Reshaping a minibinder against a bacterial Cys-tRNA deacylase

Our starting design was a 67-residue minibinder with three helices, modelled against bacterial Cys-tRNA(Pro)/Cys-tRNA(Cys) deacylase. The structures and binding effects that follow are all model predictions, and experiments might show something different.

Target sequence: MTPAIKALQRAAVEFQVHEYTHDPEAASFGLEAAAALGLDAESVFKTLLAKLDGKRLVVAIVPVSGLLDLKALARATGAKRAEMAEPAEAERSTGYVVGGISPFGQRKRLATLLDSSALARARINVSGGRRGLEISLAPRTLIEVLKAEVADIARGS

Starting design: DLVPEEELIEALKGLNMTELAAAADEARARYRAALRASGGDEEDGETRLWAQILRITMNYIRKNEMV

Structure prediction before any mutation:
């Protein structure tokens, strides 16, 4: 049982857990999850960490089919620039291993942004805190639990 | 034989994740075919080419998918 699942259980919200066999050679872990579970790739979201102005970490949740738009993220957060966090820094901050980072149950509480495309879905899917584990829930539930901001921060979907 | 890394990265920047994954899958298939054709020779020129392309493509994907 991962910290993400424990956090959602404590919040007493509706969510589902799905498992699949993870292939470490998969080109994209997020697209693999969508394919393995028979999900529309636009309903599956990856959890990324970015660093604003060289110092402040934030969580960005975007579709697995796309990429984080760092310029859009900087604008949405009022930062001058944004860059992808280093993997070791992301692991230290979240307590997860990269490739399986959940937005739930992270070690440090960080500002969290959810890409606006999530609102077009009745349910979205995010990592459950390890590769091969996905959590399905309503995007409104994610927003409420994480106090997430909604912004247009994805490109290439 | 080997591709200039900077040129490959520039081409990858124009792709979305679905296209990047397809490029990685193609590079892996060509790597495996070249390795098989050379009798398992990792130093074979075509094998080394596709290993390089696969490595650079996967590194790019991971930077944009794994934080």
């Amino acid at each position: 049982m991962t910290p993400a699942i424990k956090a959602l259980q404590r919040a007493a919200v509706e969510f589902q857990v799905h498992e699949y066999t993870h292939d470490p050679e998969a080109a994209s872990f997020g697209l693999e999850a969508a394919a393995a579970l028979g999900l529309d790739a636009e309903s599956v979201f990856k959890t990324l960490l970015a660093k604003l102005d060289g110092k402040r970490l934030v969580v960005a949740i975007v579709p697995v089919s796309g990429l984080l738009d760092l310029k859009a993220l900087a604008r949405a957060t009022g930062a001058k620039r944004a860059e992808m966090a280093e993997p070791a820094e992301a692991e230290r901050s979240t307590g997860y291993v990269v490739g399986g980072i959940s937005p739930f149950g992270q070690r440090k509480r960080l500002a969290t942004l959810l890409d606006s495309s999530a609102l077009a879905r009745a349910r979205i899917n995010v990592s459950g805190g390890r590769r091969g584990l996905e959590i399905s829930l309503a995007p409104r539930t994610l927003i409420e639990v994480l106090k997430a901001e909604v912004a247009d921060i994805a490109r290439g979907s | 034989d080997l591709v200039p890394e900077e040129e490959l990265i520039e081409a990858l920047k124009g792709l979305n994740m679905t296209e990047l994954a397809a490029a990685a899958d193609e590079a892996r298939a060509r790597y495996r075919a070249a390795l098989r054709a050379s009798g398992g020779d990792e130093e074979d020129g075509e094998t080394r080419l596709w290993a390089q392309i696969l490595r650079i493509t996967m590194n790019y994907i991971r930077k944009n998918e794994m934080v």

The binder's second and third helices lay against the target stretch from E25 to L31. Binder R28, R62 and E65 hydrogen-bonded to the backbone there, and R32 formed a salt bridge with target E25. Binder M17 sat between that stretch and the target loop around S65, while the binder's tail, M66 and V67, reached a largely nonpolar patch including target L48, V98 and I101.

We begin with N64Q. Binder N64, in the third helix, touched target L67 and made a backbone hydrogen bond to target K46. The mutant was predicted to bind about as well as the start, and was set aside. Glutamine still reached L67, but the K46 bond disappeared and neighboring contacts shifted, apparently at little net cost.

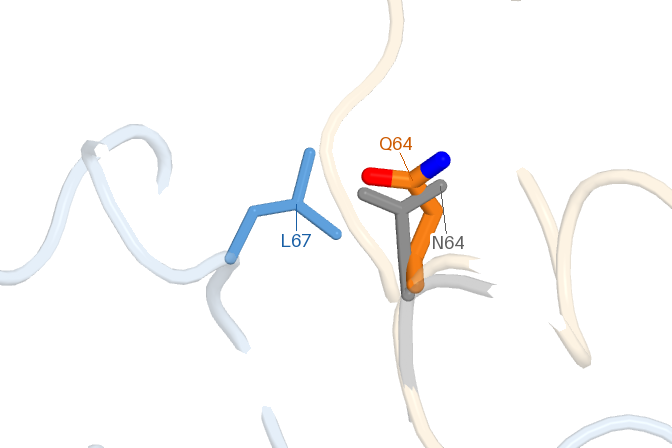
N64Q is shown beside target L67, with the old side chain in gray, the new one in orange and the target in blue. Only one of the repeated predictions is pictured each time, with dashes for its possible hydrogen bonds; a bond that most other predictions lack is treated as absent in the text.

Next came N16Y+M17L+I61P. Binder N16 hydrogen-bonded to the backbone of target G156, M17 nestled among target S28, L31, V64 and S65, and I61 rested on target A27. This was a far poorer predicted binder, which the model could not place reliably. Proline lacks the backbone NH that a helix needs, making I61P a plausible culprit, but the other replacements may have contributed.

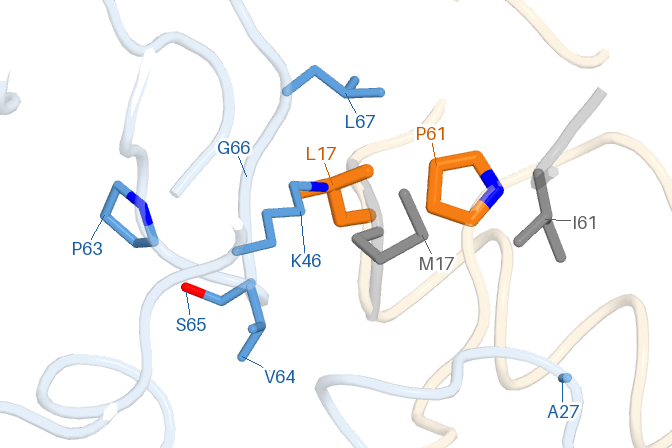
M17L and I61P are overlaid on the earlier design's pose, near target A27, V64, S65 and L67.

M17L+R32E+R62N altered the same methionine, the arginine paired with target E25, and the arginine that bonded to the backbone of target A26 and A27. The combination was predicted to impair binding severely, and no dependable arrangement emerged. Glutamate would put like charges together at E25, and asparagine has much less reach than arginine. Either could matter, as could the leucine.

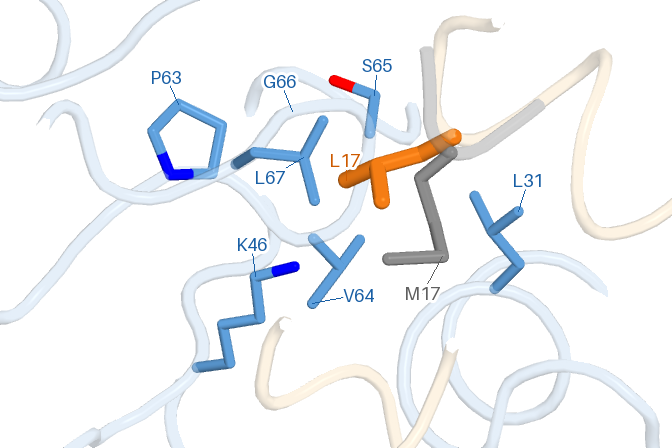
M17L is overlaid on the earlier design's pose, among target L31, V64, S65 and L67.

T18I changed a threonine in the binder's second helix that only grazed target L31 and S65. It was predicted to improve binding, and the mutant became the best design so far. Isoleucine settled against both residues. Exchanging a hydroxyl for a larger hydrocarbon group probably suited the leucine opposite and filled spare room.

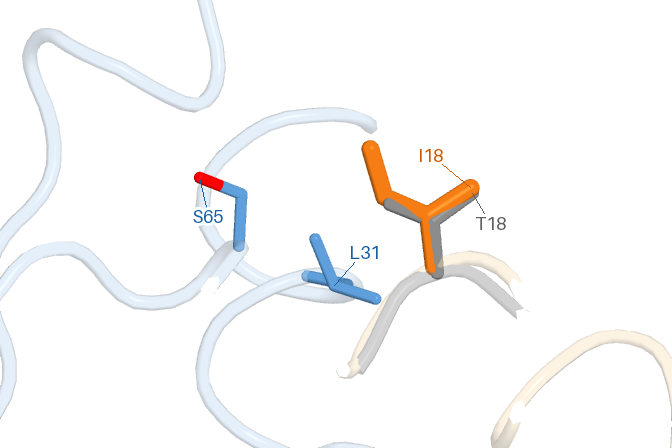
T18I is shown with target L31 and S65.

On that background we turn to L15M+M17Q+E65D. Binder L15 brushed target L67, M17 occupied its niche by target V64, and E65 hydrogen-bonded to target S28 and the backbone of F29 and G30. The mutant was predicted to bind much more weakly, with its position left uncertain. Glutamine would bring a polar amide into a partly greasy site, and aspartate might fall short of glutamate's partners, though these effects were not separated.

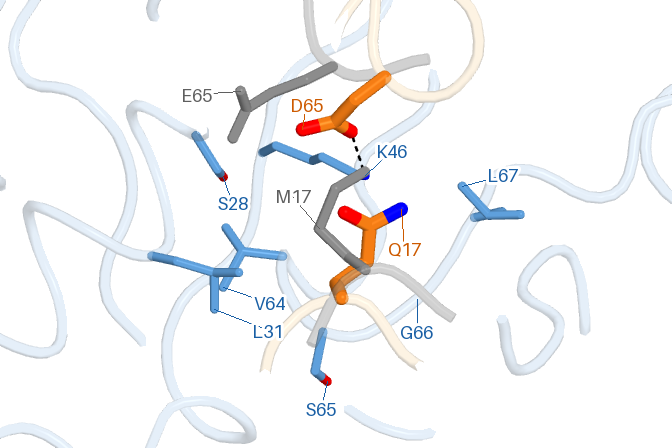
M17Q and E65D are shown with target S28, L31, V64 and S65.

K13R replaced a lysine in the binder's first helix that lay just within reach of target R155. Predicted binding was essentially unchanged, so lysine stayed. Arginine kept the positive charge and made equally faint contact, which probably left little to distinguish them.

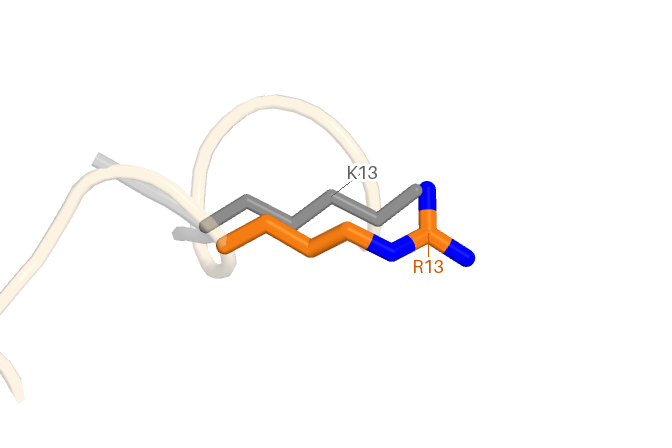
K13R is shown with no target residue close enough to draw.

M66F took us to the binder's tail, where methionine touched only target V98 in the best design so far. The replacement was computed to be favorable and joined T18I. Phenylalanine contacted target F29, V98 and G99, and binder V67 picked up contacts with target M84 and A85. A rigid aromatic ring likely filled this nonpolar patch more steadily than a flexible methionine.

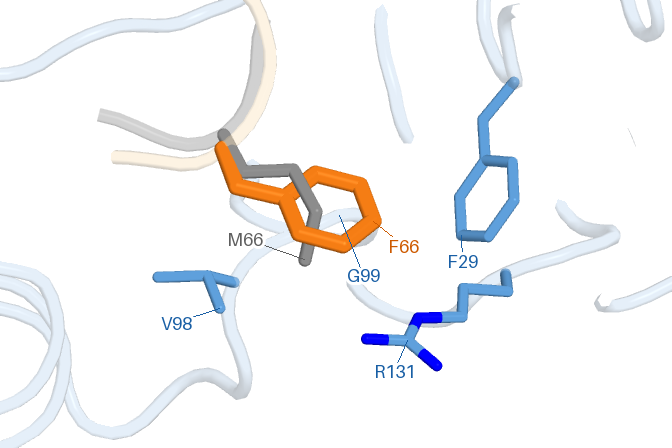
M66F is shown with target F29, V98, G99 and R131.

N64Q then returned in this new setting, where the binder's asparagine touched just target L67. It was predicted to be harmless but no help, and was not kept. Glutamine preserved that contact, while binder M17 gained one with target V64. The extra methylene seemed to matter little.

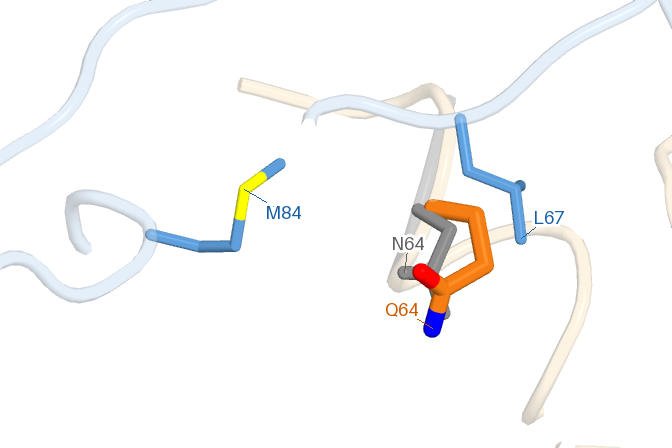
N64Q is shown near target L67 and M84.

G14K+D25N+N59A made one replacement in each binder helix. G14 and N59 had no lasting contact with the target, and D25 only skimmed target A27. The mutant was a better predicted binder, and all three replacements were carried forward. The new side chains engaged the target no more than the old, although the backbone of binder K13 gained a hydrogen bond to target R155. The contacts therefore explain little. Lysine and alanine favor helices more than glycine and asparagine do, so a steadier fold is one possibility, but no single replacement can take the credit.

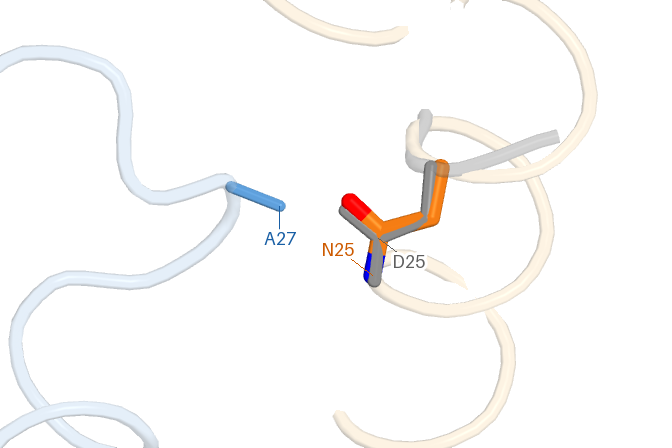
D25N is shown beside target A27.

I61R+K63S+E65I concentrated on the binder's third helix. I61 now lightly touched target A27 and S28, K63 grazed target M84, and E65 hydrogen-bonded to target S28 and the F29 backbone. Together the replacements were predicted to be very harmful, leaving no trustworthy model of the complex. An isoleucine side chain cannot make glutamate's hydrogen bonds, which offers one explanation, though the bulky arginine or the serine could share the blame.

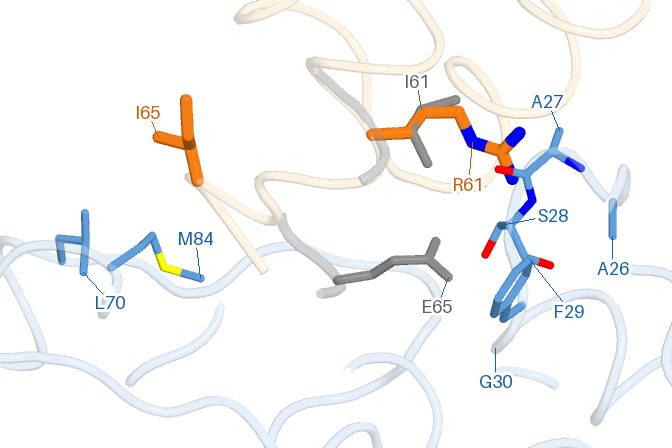
E65I and I61R are overlaid on the earlier design's pose, along target A26 through G30.

With R62L, the only change was to the binder arginine that bonded to the backbone of target A26 and A27 and leaned against F29. It was computed to be strongly unfavorable, and the binder no longer had a well-defined position. Leucine is greasy enough to suit F29, but its side chain offers nothing to backbone carbonyls. Those hydrogen bonds were probably central, which would also fit the earlier mutant containing R62N.

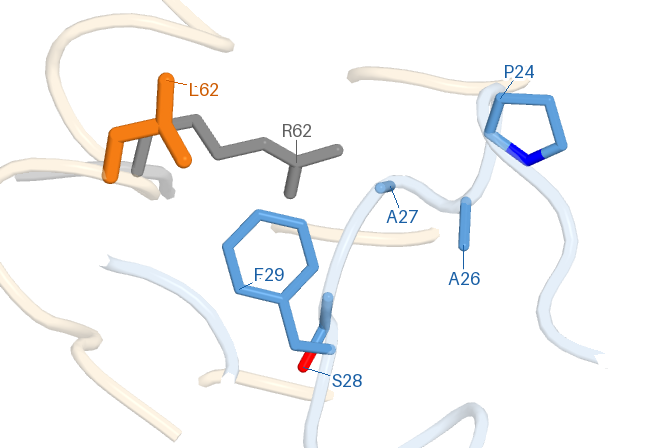
R62L is shown with target P24, A26, A27, S28 and F29.

I18V+L20V+F66S shortened three binder side chains. I18 lay against target L31 and S65, L20 brushed target L67, and F66 covered target F29, V98 and G99. The result was a much poorer predicted binder, although it still took up a definite position. V18 kept only L31, V20 fell out of contact, and S66 made only glancing contacts. Binder K13 and N16 also let go of target R155 and G156, while binder I61 and V67 gained some contacts. Lost nonpolar bulk is a likely cause, consistent with the earlier gains at positions 18 and 66, but we cannot apportion it.

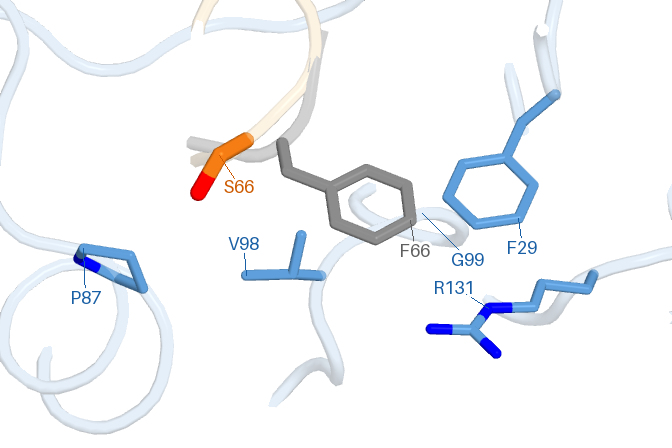
F66S is shown with target F29, P87, V98, G99 and R131.

In E6D+E46R+N64Q, the binder's two glutamates had no sustained target contact, while N64 touched target L67 and again made its backbone bond to target K46. The mutant was computed to be roughly neutral and was passed over. D6 and R46 stayed clear of the target, and Q64 kept L67. The bonds to target K46 and R155 both vanished, suggesting that neither was essential.

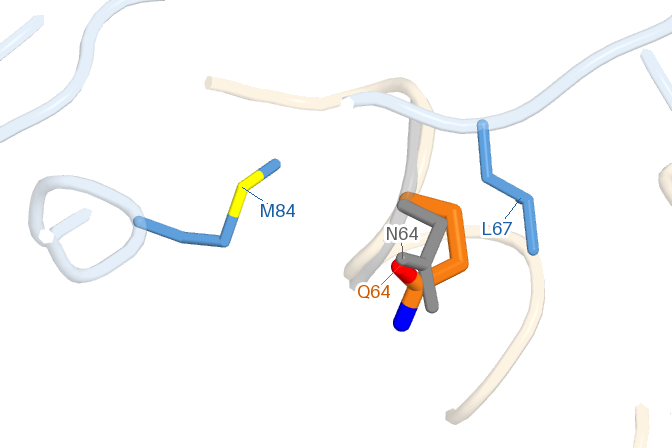
N64Q is shown with target L67 and M84 alongside.

E46R by itself reversed a charge in the binder's third helix, at a position off the interface. It made no appreciable difference to predicted binding, and glutamate was retained. Arginine found no partner either, presumably why the reversal went unnoticed.

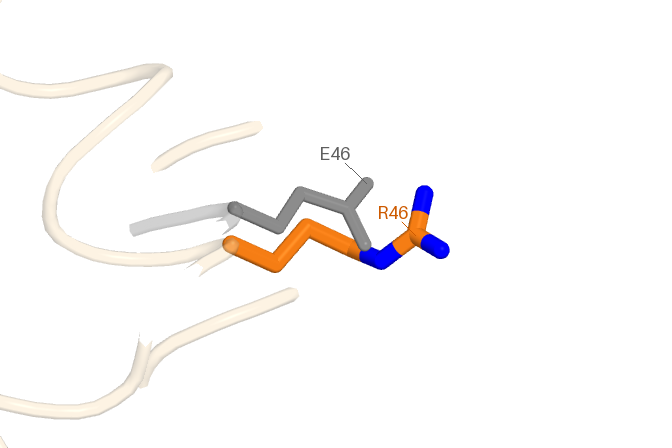
E46R is shown without target residues, as none is near enough.

A21F concerned an alanine in the binder's second helix that made light contact with target A27, S28 and L31. It was predicted to impair binding greatly, and the model could not settle on a placement. Most likely the alanine occupied a gap too narrow for a ring. Light contact need not mean room to grow.

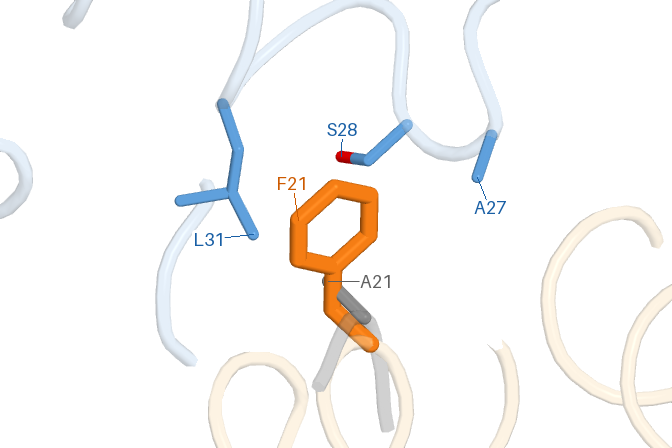
A21F is shown with target A27, S28 and L31.

A23V changed another alanine in that helix, one with no persistent target contact. The mutant was predicted to bind about as tightly as the best design so far, and was not adopted. Valine also stayed off the interface, where its added bulk apparently mattered little.

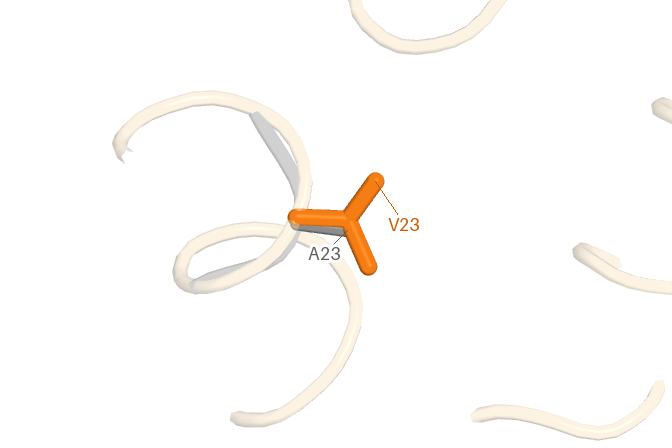
A23V is shown with no target residue within drawing range.

The best design overall was G14K+T18I+D25N+N59A+M66F. It was predicted to bind far more tightly than the start, and its interface was modelled with confidence.

Final design: DLVPEEELIEALKKLNMIELAAAANEARARYRAALRASGGDEEDGETRLWAQILRITMAYIRKNEFV

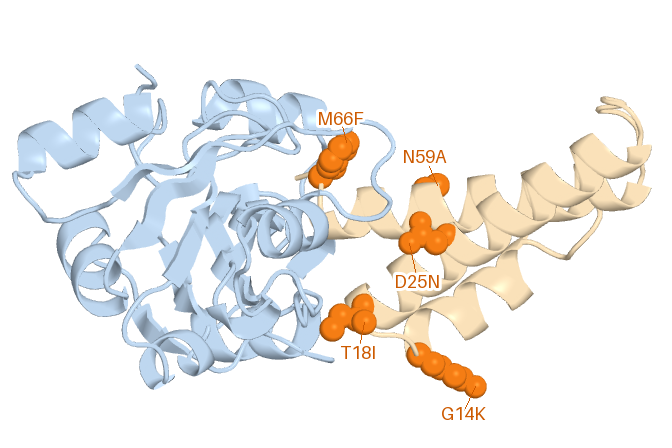
The whole final complex is shown with the target in pale blue, the binder in pale orange and the side chains that differ from the start as orange spheres.

So what does this target want? The predictions favor a binder that combines hydrogen bonds to the target's E25 to F29 stretch with well-fitted nonpolar side chains on either side. Binder position 62 calls for a long hydrogen-bond donor such as arginine, position 18 for a nonpolar residue like isoleucine against target L31, and position 66 for an aromatic ring by target F29 and V98. Binder M17 and E65 look worth keeping, although they were only replaced alongside other changes. Binder N16, R28, M58 and V67 also contributed contacts, but were never tested individually.

The predictions argue against bulk at binder position 21, against leucine at 62 and, less directly, against shrinking 18 and 66 or putting proline in the third helix. Binder positions 6, 13, 23, 46 and 64 accepted the replacements tried, but offered no predicted gain.